# Shaping a minibinder against a GNAT family N-acetyltransferase

The target, a GNAT family N-acetyltransferase from Actinomycetes: MQSVTIRRALAQDAERLTALVQESGAYSGAYASIISGYRVTADYIARHEVFVAVGPDGRVLGFYALVLDPPELDLAFVADEAQGAGVGRLLVQHMKGRAREAGLSGVRVVAHPPAEEFYRRLGARRVGVVPPTPPRIGWERPELWFDTGAGTPAAATSDVAAAGGGSRGQRR

The starting binder, 64 residues long: QEIDAEEVFQEARREFKRQVRERRRERGEDDSDEEDDDAVELNDDDQLYLAFFMRLLERILEEQ

The predicted pose of the binder on its target:
Amino acid sequence: MQSVTIRRALAQDAERLTALVQESGAYSGAYASIISGYRVTADYIARHEVFVAVGPDGRVLGFYALVLDPPELDLAFVADEAQGAGVGRLLVQHMKGRAREAGLSGVRVVAHPPAEEFYRRLGARRVGVVPPTPPRIGWERPELWFDTGAGTPAAATSDVAAAGGGSRGQRR
Amino acid sequence: QEIDAEEVFQEARREFKRQVRERRRERGEDDSDEEDDDAVELNDDDQLYLAFFMRLLERILEEQ
């Protein structure tokens, strides 16, 4: 596969990232209005560690936002057309590497409850709960943590690399 | 007038599964006649997409 590249978002990406979120076909029902007002602003991009995944044709396939203080994976999104291509995993792995480069010992993730098991498979561990926020959110959310400090393998990708024997061997 | 947030999330999940099934059929990846949206099995990439999407919904609702 021609490689997906990840680069830092620029202020000029704001409208493209907003469109990516708002044009999602995964939610086309009566509740689409909940998302229609959401914006990824140039100020948000400037304030945080925002990175975009870009395909070989220049199309944005997804992005994440890492807040450094306190450390949190604040937002992530994958384009509809990029589903099934491993972009989400790549974004999480890149985020962990960026956090390590920034000197963070770990990164908090608040997960929608059914997603906890998936994040654990990516290396997160549960550290607590985020309480409900009635009346809007009536359920607890798992509070998860990715360890990213010195000596911690931020990218546990060896199993994937060994299977191919090709372009990615050990930690690339 | 008042929307139960839990119903919003359940409907969004069901619609996502329906759309996954439709895309698989359009791509020739699913020949089944299955019509039960809840029976759709999500792979890891679908799960991650849904996890990101649902978290965004939570963030927006909390800010309201």

The binder's second helix supplies most of the interface. It starts by the target's Gln83–Gly86 loop, crosses a strand carrying target Ala76 and Phe77, and ends near target Ile137 and Arg141. The first helix adds contacts alongside it.

All structures and binding outcomes here are computed predictions, not measurements. Each mutant is made from and compared with the current lead, initially the starting design. Residues belong to the binder unless marked as the target's.

## The two helices

Is Glu58→Arg affinity-enhancing, affinity-reducing or affinity-neutral? It is predicted to be strongly affinity-reducing. In the second helix, Glu58 forms a salt bridge with target Arg141 and hydrogen bonds with target His112 and Trp139. The mutant cannot be placed reliably, but repulsion between the two arginines is a plausible cause.

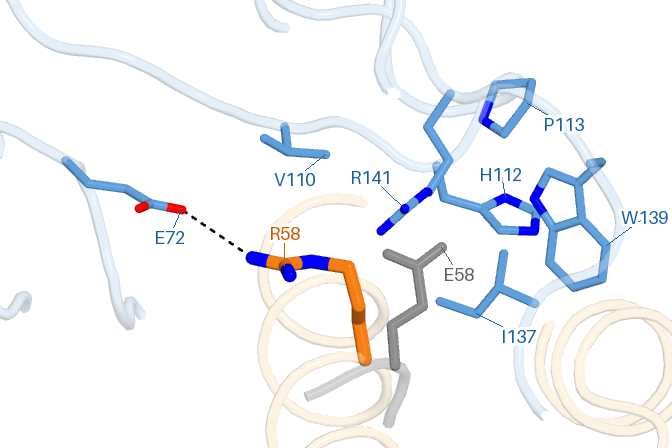
Glu58→Arg, with the old side chain gray, the new one orange, and target residues including His112, Trp139 and Arg141 blue. These views use one predicted model apiece and draw its polar contacts as dashes; the text follows the consensus of the predictions, so the two can differ.

What happens to binding with Ile3→Phe and Val8→Ile? It likely stays put, and neither change is kept. Position 3, in the opening loop, finds no lasting partner either way. In the first helix, isoleucine rests against target Tyr31 as valine does.

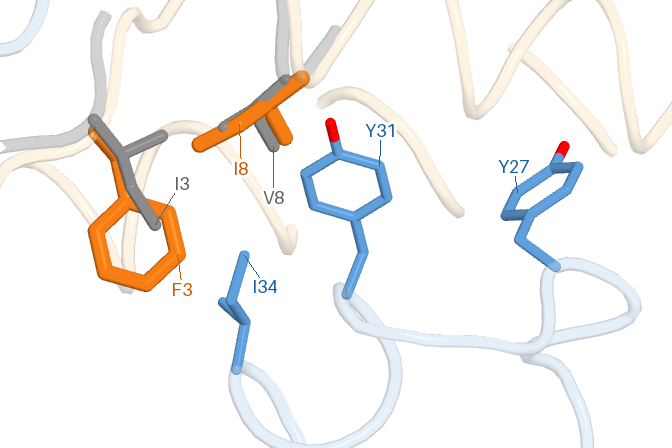
Ile3→Phe and Val8→Ile with target Tyr27, Tyr31 and Ile34.

Does Arg13→Phe leave binding better or worse than in the current lead? Far worse, by prediction. Arg13, in the first helix, has no stable hold on the target, and the mutant's placement is uncertain, so contacts do not explain the loss.

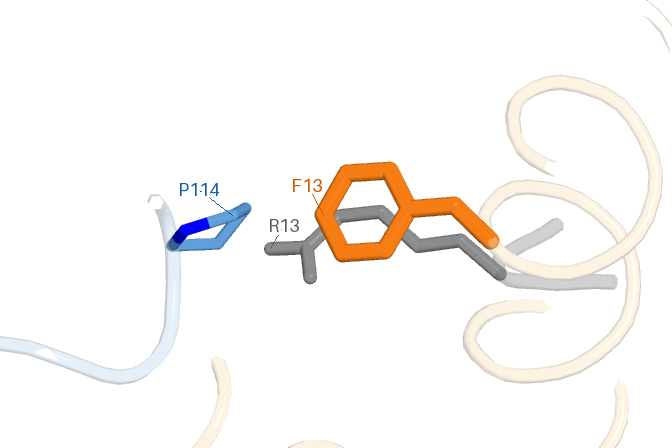
Arg13→Phe with target Pro114.

## The ends of the second helix and their neighbours

How would you categorise Asp45→Tyr with Phe52→Met? The pair is predicted to reduce affinity. Asp45 hydrogen-bonds to the backbone of target Ala85 and Gly86, while Phe52 lies against target Ala76, Phe77 and Val78. No dependable complex emerges for the mutant, and either change could be responsible.

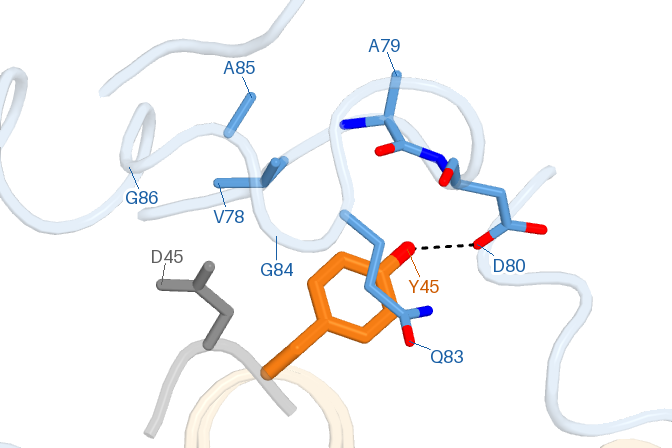
Asp45→Tyr with target Gln83, Gly84, Ala85 and Gly86.

What does Asp46→Leu do to binding? It likely goes down. Asp46 only grazes target Gln83, whereas Leu46 makes a backbone hydrogen bond with it. Nearby, however, Asp44 loses its salt bridge to target Arg89, which may outweigh that gain.

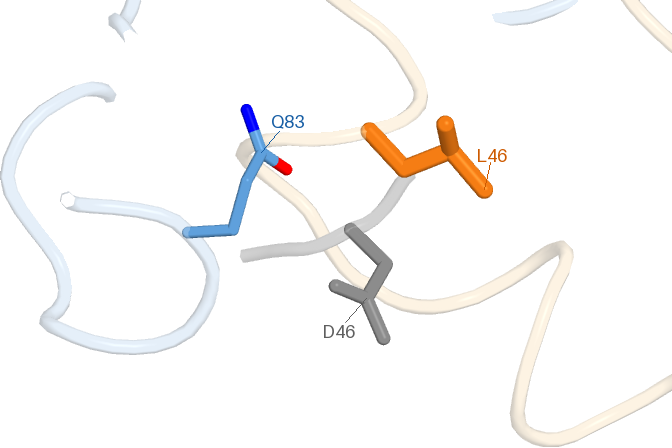
Asp46→Leu with target Gln83.

Is binding better or worse with Asp46→Glu and Glu62→Leu? It is predicted to be better, and this mutant becomes the current lead. Glu46 makes no persistent contact. Leu62 gives up a hydrogen bond to target Thr133 and a salt bridge to target Arg141, but still packs against target Thr133 and Ile137, a reasonable setting for a nonpolar side chain. Arg55 gains salt bridges to target Glu72 and Asp74, which may compensate. Neither change can be credited alone.

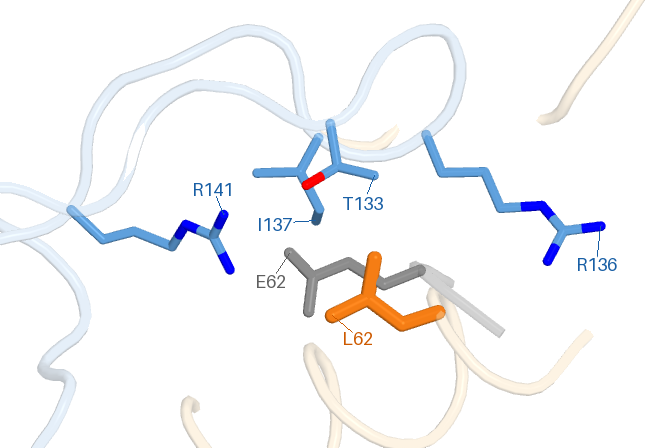
Glu62→Leu with target Thr133, Ile137 and Arg141.

Do Arg23→Ile and Asp45→His enhance affinity, reduce it or leave it alone? They are predicted to reduce it sharply. Position 23, in the first helix, loses its hydrogen bond to target Gln83. His45 touches the target loop but lacks aspartate's bond to the backbone of target Gly86. Losing these polar links probably loosens this end.

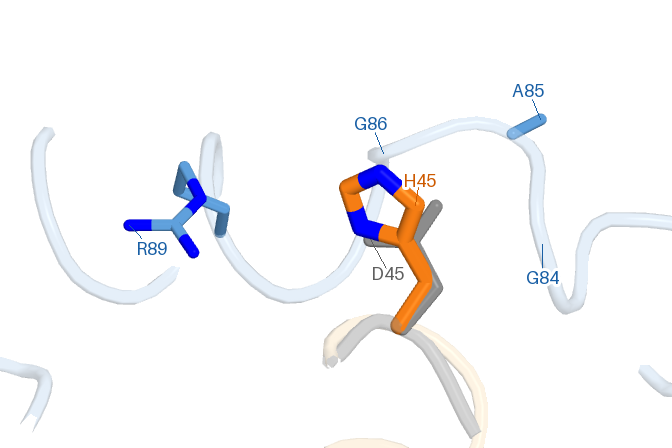
Asp45→His with target Gly84, Ala85, Gly86 and Arg89.

What happens to binding with Phe53→Leu and Leu62→Glu? It likely stays about level, so the current lead stands. Mid-helix, position 53 shifts from target Ile35 to target Tyr31. Glu62 recovers its bonds to target Thr133 and Arg141, while Arg55 loses its salt bridges. These exchanges may cancel, and they suggest that Leu62 is not essential.

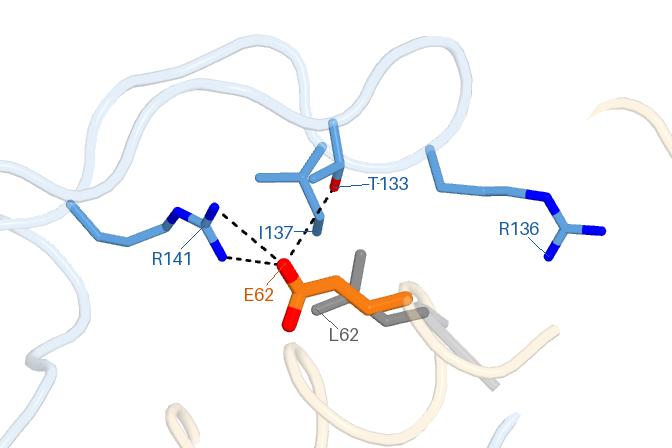
Leu62→Glu with target Thr133, Ile137 and Arg141.

## Around target His112 and Arg141

Do Phe9→Gln and Met54→Asp leave binding better or worse? Far worse, as modelled. Phe9, in the first helix, packs against target His112, Ile137 and Trp139, and glutamine keeps only the tryptophan contact. Asp54, in the second helix, stays against target His112 and adds a hydrogen bond to it. The patch seems to prefer nonpolar partners, though the two effects cannot be separated.

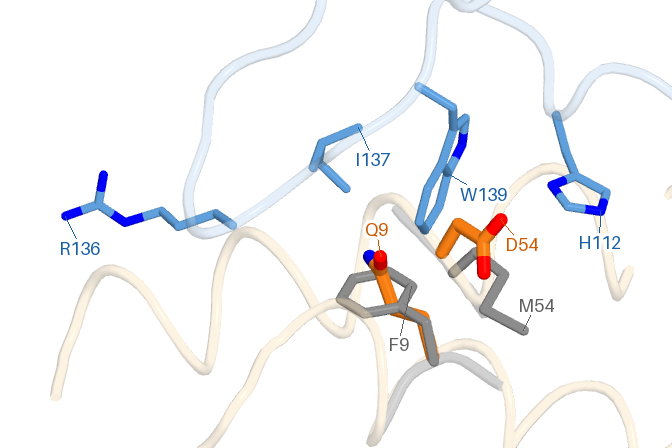
Phe9→Gln and Met54→Asp with target His112, Ile137 and Trp139, the old binder overlaid on the new pose.

Which category fits Phe9→Met? It is predicted to be affinity-enhancing, and it joins the current lead. Methionine keeps contact with target His112 and Trp139, though not with target Ile137, and Glu58 gains hydrogen bonds to both of those rings. A flexible nonpolar side chain may let this cluster settle more comfortably.

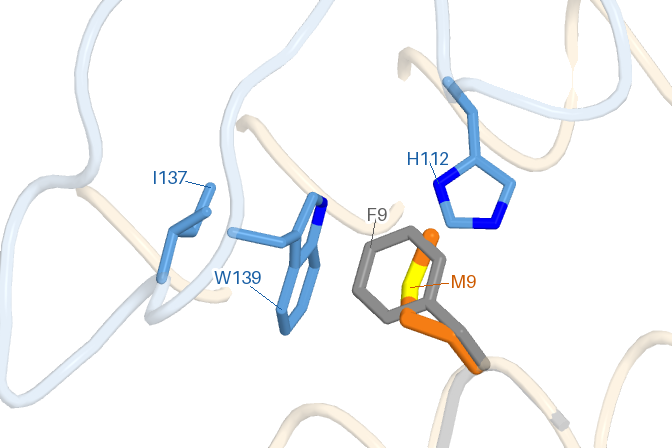
Phe9→Met with target His112, Ile137 and Trp139.

How does binding respond to Arg55→His with Gln64→Met? It likely goes down. His55 hydrogen-bonds to the target backbone and removes a positive charge near target Arg141, but forfeits the salt bridges to target Glu72 and Asp74. Terminal residue 64 only brushes the target either way. The lost bridges may matter, as may the packing that Asp44 and Leu48 lose against target Phe118.

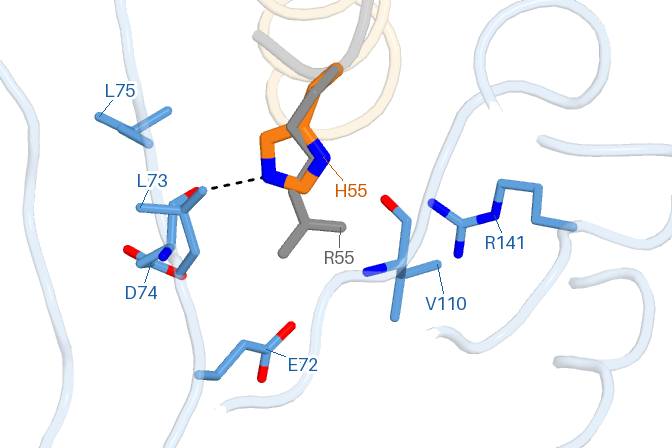
Arg55→His with target Glu72, Asp74, Val110 and Arg141.

Is the mutant with Phe16→Tyr and Glu58→Met better or worse than the current lead? Its predicted binding is worse. Tyr16, in the first helix, adds a hydrogen bond to target Gln83. Met58 preserves glutamate's packing, but loses the salt bridge to target Arg141 and the hydrogen bonds to target His112 and Trp139. Together with Glu58→Arg, this suggests that the site favors an acid.

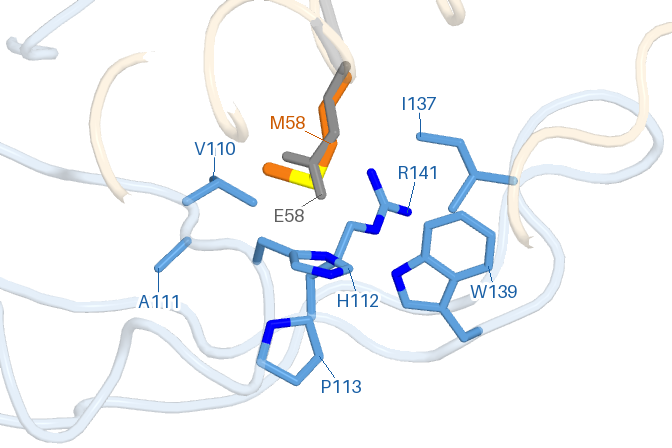
Glu58→Met with target His112, Trp139 and Arg141.

## The target's helical flank, strand and glycine loop

Where does Asp4→Asn with Gln19→Met fall: enhancing, reducing or neutral? It is expected to reduce affinity. Position 4, in the opening loop, loses a faint contact with target Tyr31. In the first helix, Met19 lies against target Tyr27 in place of glutamine's hydrogen bond to the backbone of target Gly25, possibly a poor trade.

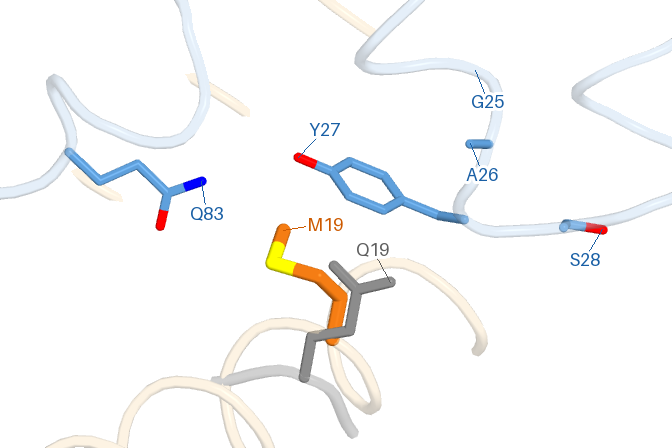
Gln19→Met with target Gly25, Ala26 and Tyr27.

What happens to binding with Leu56→Met and Ile60→Tyr? It likely falls steeply. Both sit late in the second helix. Met56 retains target Tyr38 but loses target Val21, Leu75 and Phe77. Tyr60 leaves target Ile35 and Tyr38 and reaches target Tyr31. This hydrophobic surface may suit compact, branched side chains better than longer ones.

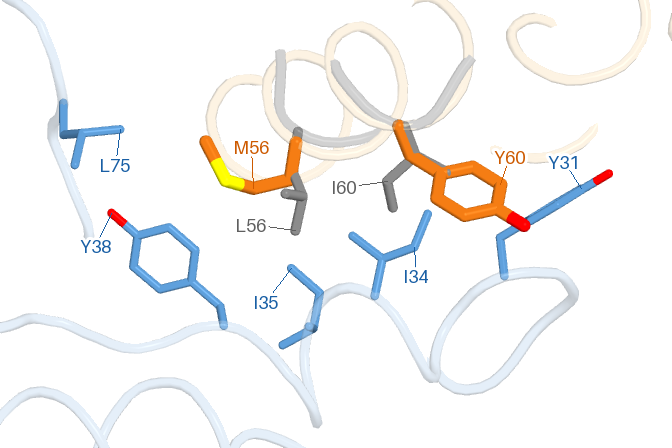
Leu56→Met and Ile60→Tyr with target Tyr31, Ile34, Ile35 and Tyr38, the old binder overlaid on the new pose.

With Phe52→Ser and Ile60→Leu, does the mutant bind the target better or worse than the current lead? Better, by prediction, and both changes are carried forward. Serine gives up packing against target Val78 and Val92 but hydrogen-bonds to the backbone of target Ala76. Leu60 preserves the contacts with target Ile34, Ile35 and Tyr38. A small hydroxyl-bearing side chain may suit the strand, although neither change is tested alone.

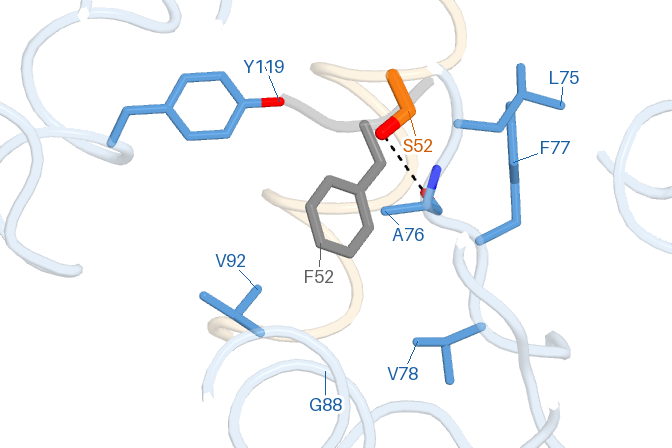
Phe52→Ser with target Ala76, Phe77, Val78 and Val92.

How would you categorise Asp45→Phe? It is predicted to be strongly affinity-reducing and is not kept. In the current lead, Asp45 hydrogen-bonds to the target backbone from Gly84 through Gly88. Phenylalanine packs nearby but makes none of these bonds. The loop probably cradles the carboxylate with its backbone NH groups, which also fits the losses in the tyrosine and histidine mutants.

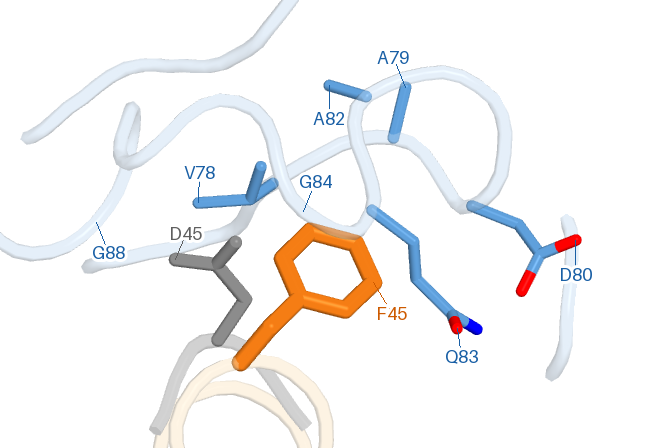
Asp45→Phe with target Val78, Asp80, Gln83 and Gly84.

## The whole interface

The best design carries Phe9→Met, Asp46→Glu, Phe52→Ser, Ile60→Leu and Glu62→Leu. Its predicted binding is far better than that of the start, and its interface is modelled with confidence.

Its sequence: QEIDAEEVMQEARREFKRQVRERRRERGEDDSDEEDDDAVELNDDEQLYLASFMRLLERLLLEQ

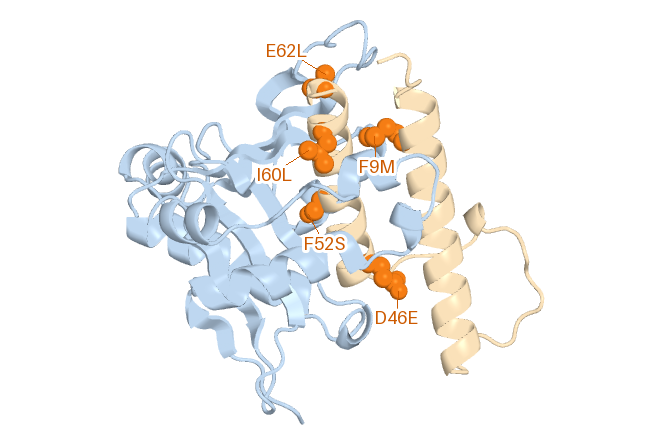
The final complex, with the target pale blue, the binder pale orange and side chains that differ from the start as orange spheres.

The predictions favor two acidic anchors: Asp45 against the backbone of the target's glycine-rich loop, and Glu58 beside target Trp139 and Arg141. Nonpolar packing supports them, with methionine preferred to phenylalanine at position 9, Leu48 against target Phe118, and branched side chains at 56 and 60 by target Tyr38. Asp44 and Arg59 add salt bridges, though they, like Leu48, are never varied. Glu46, Ser52, Leu60 and Leu62 are favored only as members of pairs.

The predictions argue against rings at position 45, arginine at 58 and phenylalanine at 13. Paired changes also caution against removing the charge at 55 or 58, making both 9 and 54 polar, or lengthening the side chains at 56 and 60.